Substitutions in a minibinder against ClpS

The target is the bacterial ATP-dependent Clp protease adapter protein ClpS.

Target sequence: MGGMHTEFEESLEELLGEEHEKDHPPLYKVLLHNDDYTTMDFVVEVLVAIFHKTLEEATDIMLSVHRKGVGLCGVYPHEIAESKVEAVTLHARAHGFPLRTTMEKES

Starting binder sequence: SSPEEDLRRLERILEAAGALTPEIREMIDRIMEALRNREKLPTKYLLDILYIVDQAGYPGIDIEEVKRIVIEIIRKERAAQ

Folding the sequences together gives this model.
Amino acid sequence: MGGMHTEFEESLEELLGEEHEKDHPPLYKVLLHNDDYTTMDFVVEVLVAIFHKTLEEATDIMLSVHRKGVGLCGVYPHEIAESKVEAVTLHARAHGFPLRTTMEKES
Amino acid sequence: SSPEEDLRRLERILEAAGALTPEIREMIDRIMEALRNREKLPTKYLLDILYIVDQAGYPGIDIEEVKRIVIEIIRKERAAQ
Repeated sequence: MGGMHTEFEESLEELLGEEHEKDHPPLYKVLLHNDDYTTMDFVVEVLVAIFHKTLEEATDIMLSVHRKGVGLCGVYPHEIAESKVEAVTLHARAHGFPLRTTMEKES
Repeated sequence: SSPEEDLRRLERILEAAGALTPEIREMIDRIMEALRNREKLPTKYLLDILYIVDQAGYPGIDIEEVKRIVIEIIRKERAAQ
């Protein structure tokens, strides 16, 4: 009873663990990059509208972009990160801004 | 406090630290005009002031306080809209 139960539980955990690992794809950082043309209020509005940041969070990220050249918008599964990068790019170009958005794998 | 009172507090902080340049004073004047006339808040000027002060690095300024005041003004105006 105990020995067979323990072996079954170990086998089940291995199966679930393997499926769990396969069901947790890597996450990606979405980053905004500094440029001399995109206005600060546009950056804040993008962070609020697309990344759902509070005004305070968006302002802090905006300052980080200017201080460090880059700001972290969020961390998402690959497809969502791609959608966020595309949404920012389309929105920025529609307003005449060259705002650059990238994604990179979270280590 | 009202957004106008918050803006005057910001002005006093900047003046005391020697950060109230003609450029920043003009931005403050434009913001005050918008507040008094109940016009759309020029959020760009508020964020520009925050950035300019942060970049210059005035020793007498607590940048977190300036940020909180700027955000408070924006928040209050959006809530009134």

Nothing here is measured at the bench; all structures and outcomes are computed predictions.

Carrying V53I, the binder is predicted to bind about as well as the starting design. Position 53, on binder helix 3, makes no lasting contact with the target as either valine or isoleucine, so the extra methyl group seems to add nothing to the interface. The starting design stays.

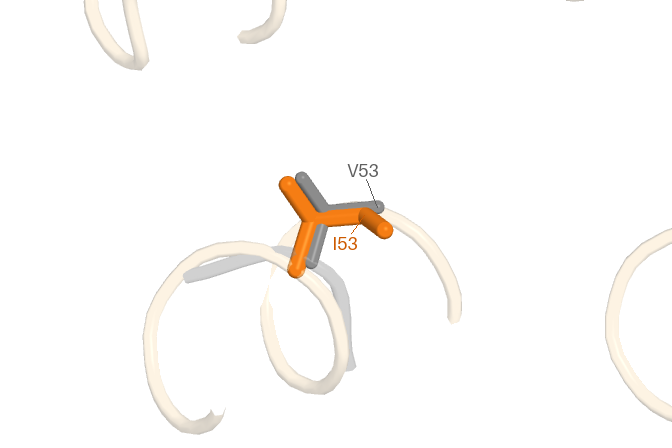
V53I, with no target residue near enough to draw; close-ups show the old side chain in gray, the new one in orange and target residues in blue. In every panel, a dashed line is a polar contact in that particular model; the discussion ignores those that don't recur across predictions.

The computed result for I71V+R75E is a probable gain in affinity. On binder helix 4, the smaller V71 keeps isoleucine's contacts with target L55, E56 and T59. Binder R75 only grazes target L55 and E56, whereas E75 settles against L55. The helix may fit more comfortably, though neither substitution can be credited alone. This mutant becomes the best design so far.

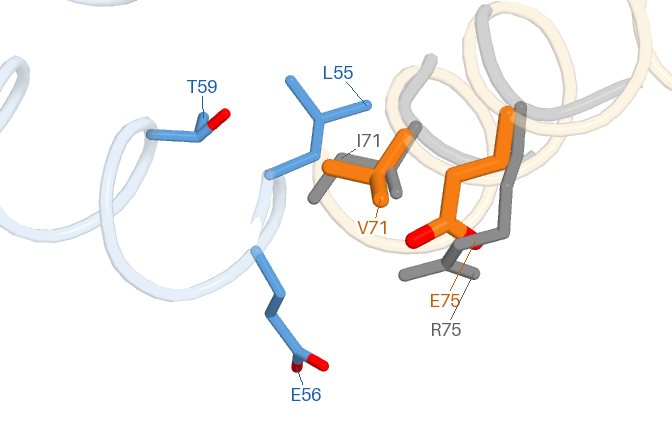
I71V+R75E beside target L55, E56 and T59.

Versus the best design so far, L50I+R78E is predicted to bind far worse. I50 on binder helix 3 still meets target L63, while E78 on helix 4 loses arginine's light touch on target L55. These small changes do not explain so large a loss, and either substitution could be responsible. Neither is kept.

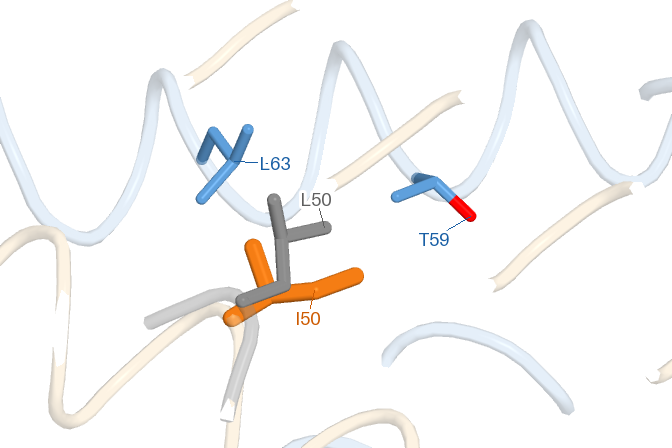
L50I beside target T59 and L63.

Against the best design so far, the D48M mutant is expected to be the weaker binder. Methionine on binder helix 3 lies against target M40, which the aspartate only brushes. The added hydrophobic contact looks attractive and does not account for the loss. D48 stays.

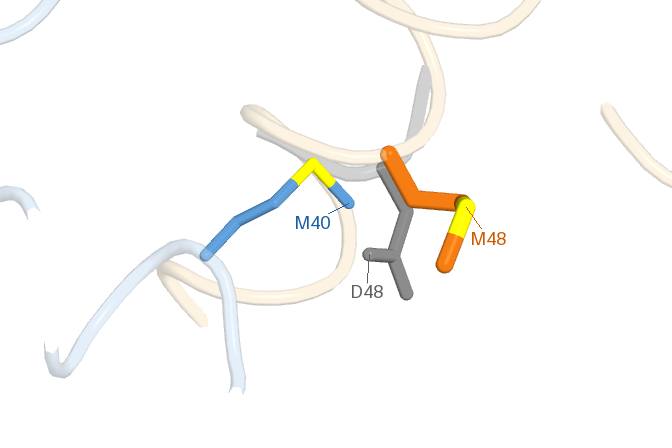
D48M beside target M40.

The binder is next modified by E75M, and its predicted affinity falls. Both side chains rest on target L55, so the contacts offer no clear reason. This helix 4 position may be partly exposed, suiting a residue that touches leucine with its carbon stem and leaves a charged tip in water. E75 stays.

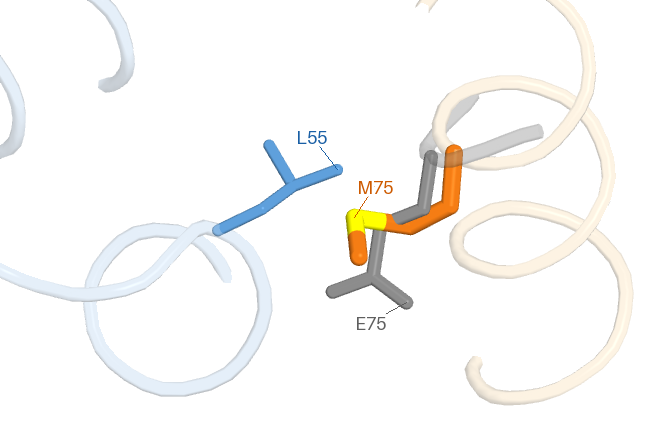
E75M beside target L55.

Against this target, I63V+V71L is modelled as unfavorable. On binder helix 4, V63 loses a faint contact with target R67, while L71 still meets target L55, E56 and T59. Binder K67 stops packing against target D60, and binder E64 no longer sits near that like charge. This suggests a shifted helix, which either substitution might cause. Both are dropped.

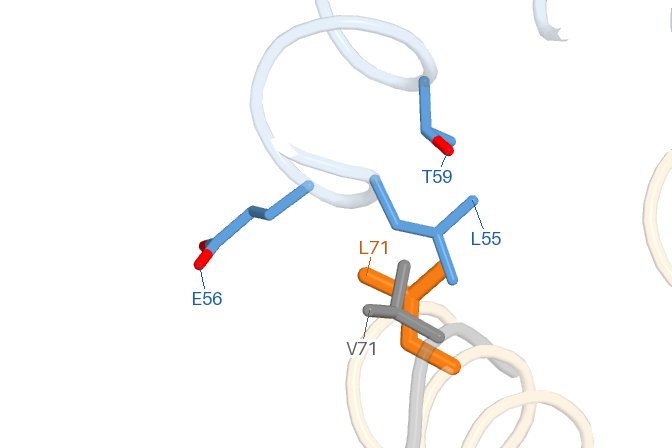
V71L beside target L55, E56 and T59.

Carrying V71M, the binder is predicted to bind far worse than the best design so far, and it can no longer be placed reliably on the target. Valine fits against target L55, E56 and T59, and a long, flexible methionine may be hard to accommodate there. V71 stays.

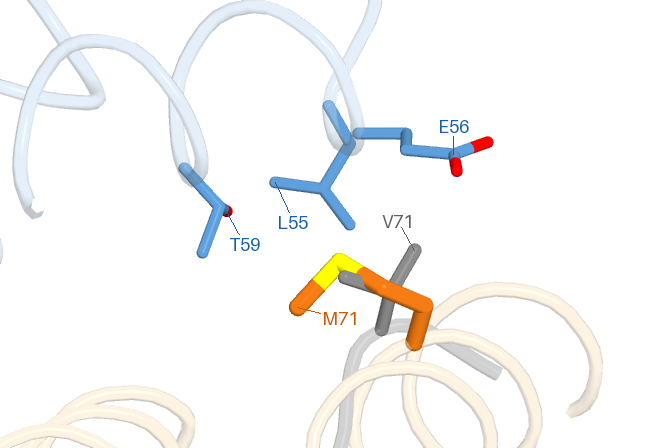
V71M with target L55, E56 and T59.

The prediction for I74V is a large loss in affinity, with no trustworthy bound arrangement. I74 on binder helix 4 leans on target L55. Valine is just one carbon smaller, so the result suggests that this hydrophobic contact needs isoleucine's full reach. I74 stays.

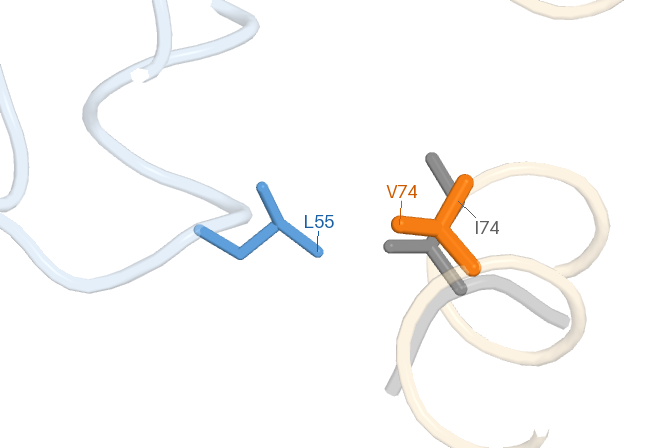
I74V with target L55.

Versus the best design so far, Y51H is computed to bind far worse, and how it sits on the target becomes uncertain. Y51 on binder helix 3 lies against target M40 and H66. The smaller, more polar histidine ring probably covers that surface poorly. Y51 stays.

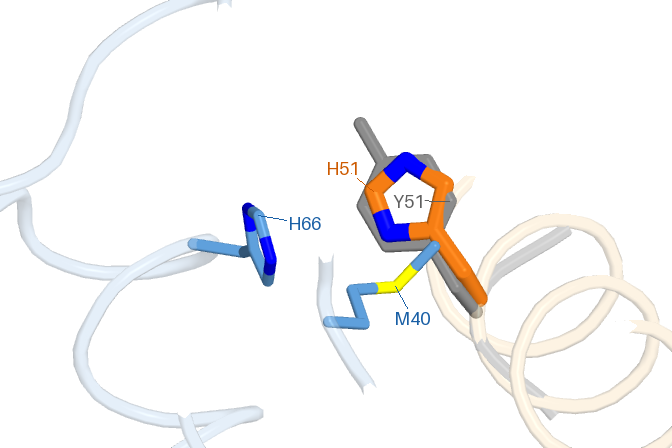
Y51H laid onto the earlier design's pose, with target M40 and H66.

Compared with the best design so far, the D54V mutant is predicted to be the weaker binder. D54 on binder helix 3 forms a salt bridge with target R67; valine touches that arginine but cannot pair with its charge. Binder E64 also leaves the vicinity of target D60, yet any relief from repulsion seems too small to compensate. D54 stays.

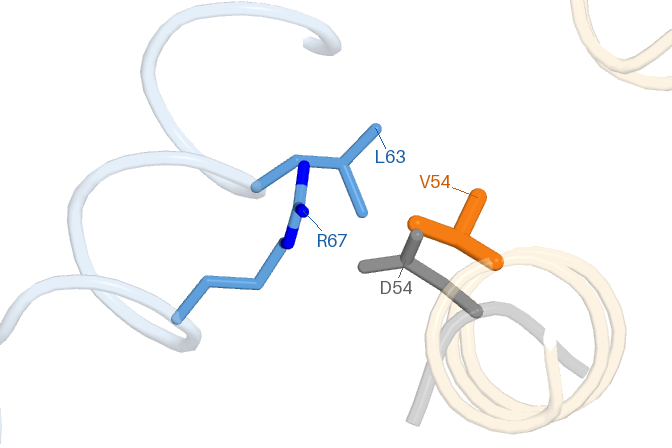
D54V beside target L63 and R67.

When D54T+R78A is introduced, modelled affinity falls sharply. T54 trades the salt bridge with target R67 for simple packing, and A78 loses a glancing contact with target L55. The missing charge pair probably contributes, as with D54V. This mutant and L50I+R78E both fare very poorly, which hints at a role for binder R78, but neither isolates it. The pair is dropped.

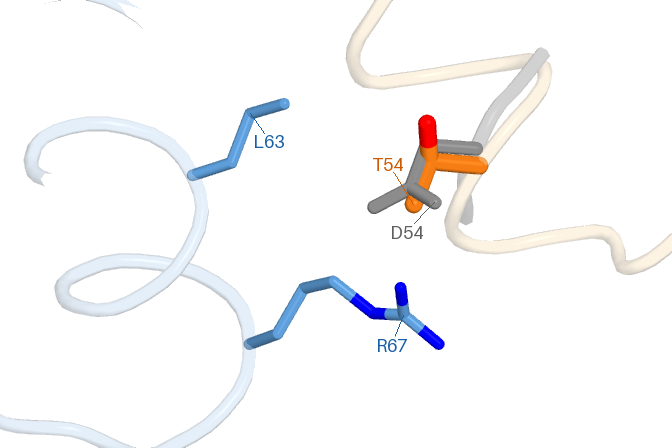
D54T beside target L63 and R67.

For binding to this target, L47F is computed to be favorable. In the best design so far, L47 on binder helix 3 rests only on target D41. Phenylalanine keeps that contact and also reaches target V44, T59 and M62, so its broad ring appears to fill a largely hydrophobic hollow. L47F is carried forward with I71V+R75E as the new best design so far.

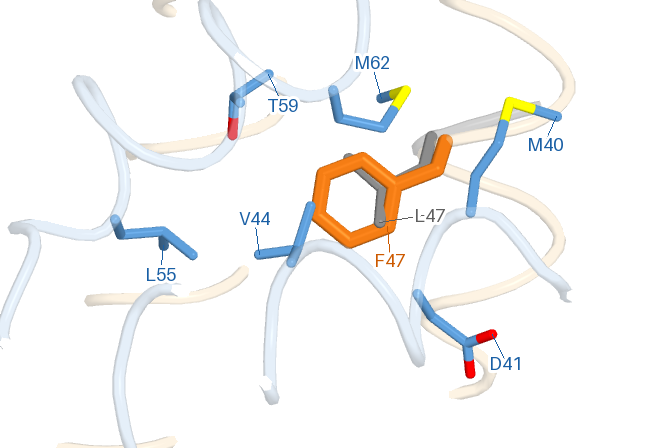
L47F among target M40, D41, V44, L55, T59 and M62.

Carrying D54E, the binder is expected to bind worse than the best design so far. The salt bridge with target R67 survives, binder F47 gains contact with target M40, and binder Y51 with target L63. However, binder E64 now lies near the like charge of target E56. The longer side chain may nudge the binder into a poorer position, so charge alone seems insufficient. D54 stays.

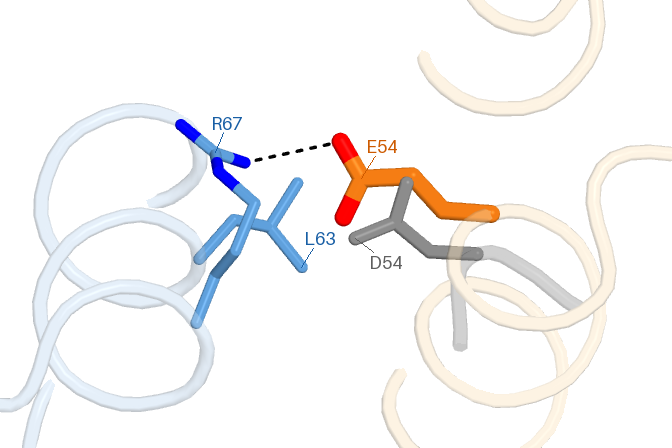
D54E beside target L63 and R67.

The modelled result for E77H is probably no real difference. Neither side chain at this position on binder helix 4 holds a contact with the target, which fits the lack of effect. E77 stays.

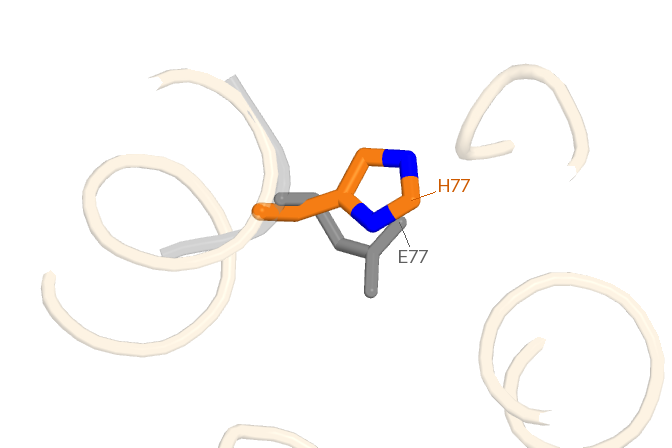
E77H, with no target residue near enough to draw.

Versus the best design so far, I28V+D48E is predicted to bind about equally well. Position 28 on binder helix 2 remains off the interface, while E48 turns a slight touch on target M40 into packing. Binder T43 and K44 gain hydrogen bonds with target D41, and binder F47 trades target T59 for M40. The new contacts bring no evident net benefit, and neither substitution is kept.

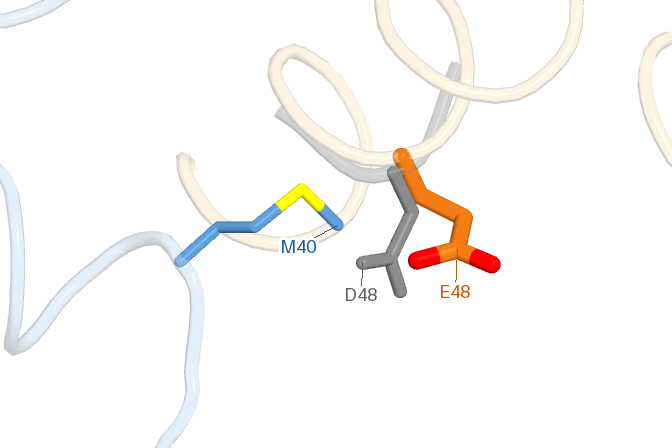
D48E beside target M40.

Set against the best design so far, the F47M mutant is computed to be a far weaker binder. Methionine keeps target V44 but loses D41, T59 and M62, and a new contact between binder D54 and target L63 does not make up for it. A slim, flexible chain apparently cannot fill the space as the ring does. F47 stays.

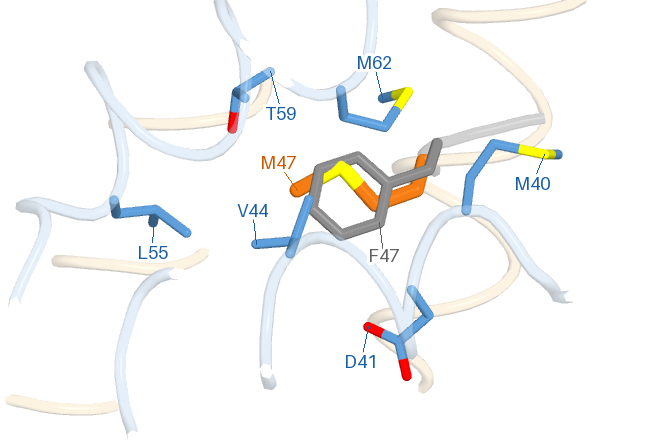
F47M among target M40, D41, V44, L55, T59 and M62.

The binder is modified by M27K+K44Q, and its predicted affinity holds steady. Position 27 on binder helix 2 has no stable target contact either way. On helix 3, K44 only skims target T39 and D41, whereas Q44 packs against both and hydrogen bonds to the backbone of target M40 and D41. Binder T43 gains a hydrogen bond to target D41, and binder F47 reaches target M40. The new bonds may merely replace bonds to water. The pair is not kept.

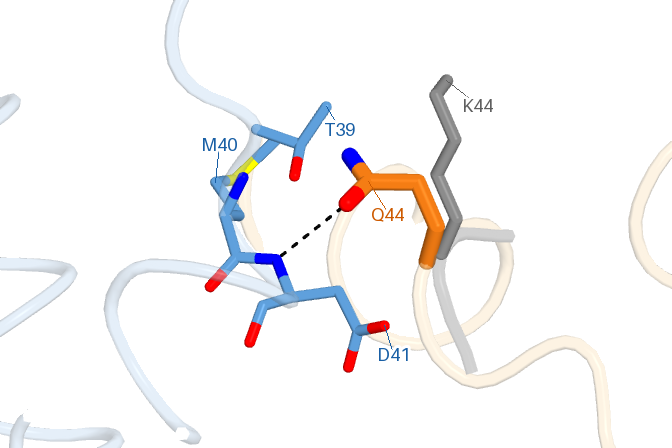
K44Q beside target T39, M40 and D41.

Against this target, L50S is modelled as strongly unfavorable, and no dependable placement of the binder emerges. L50 on binder helix 3 sits against target L63. Serine is small and polar, so it probably leaves a gap where the two leucines met. L50 stays.

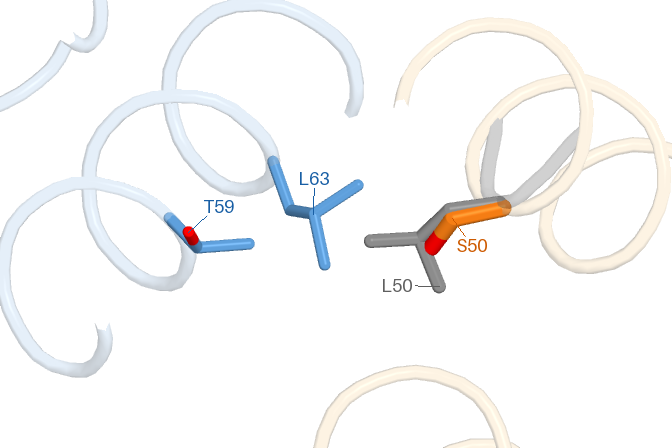
L50S laid onto the earlier design's pose, with target T59 and L63.

Carrying K44R+R68K, the binder is predicted to bind much like the best design so far. R44 sits more closely on target T39 and D41, K68 on binder helix 4 grazes target E56 just as arginine does, and binder F47 loses target M62. Both substitutions preserve charge, and the small changes may cancel. Neither is kept.

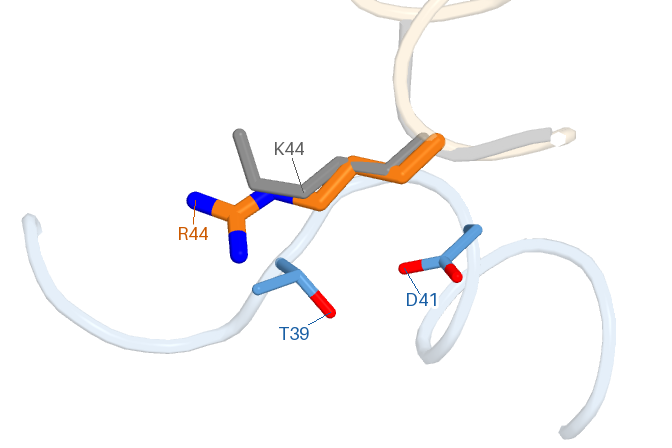
K44R beside target T39 and D41.

The best design overall carries L47F+I71V+R75E. It is predicted to bind far better than the starting design, and its interface is modelled with confidence.

Final binder sequence: SSPEEDLRRLERILEAAGALTPEIREMIDRIMEALRNREKLPTKYLFDILYIVDQAGYPGIDIEEVKRIVVEIIEKERAAQ

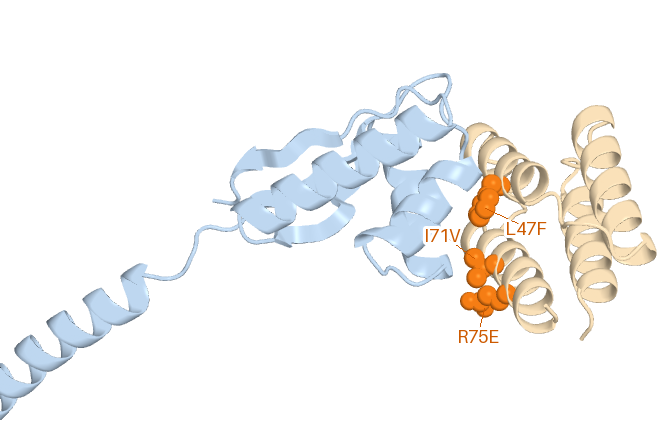
The whole final complex, with the target in pale blue, the binder in pale orange and the side chains changed by L47F+I71V+R75E as orange spheres.

The predictions favor closely fitted hydrophobic side chains on binder helices 3 and 4. On helix 3, that means phenylalanine at 47 reaching target V44, T59 and M62, leucine at 50 against target L63, and tyrosine at 51 against target M40 and H66. On helix 4, a compact valine at 71, isoleucine at 74 and glutamate at 75 gather around target L55. Salt bridges complete the final model: binder D54 with target R67, binder K67 with target E56 and D60, and binder R78 with target E45. Of these, only position 54 is tested alone, and aspartate does best there.

The predictions argue against shrinking binder positions 50, 51 or 74, placing methionine at 47, 48, 71 or 75, and neutralizing or lengthening D54. Extra contacts from positions 44 and 48 bring no computed gain in the mutants tried, so this target appears to reward the right shape at the central positions more than added contact around them.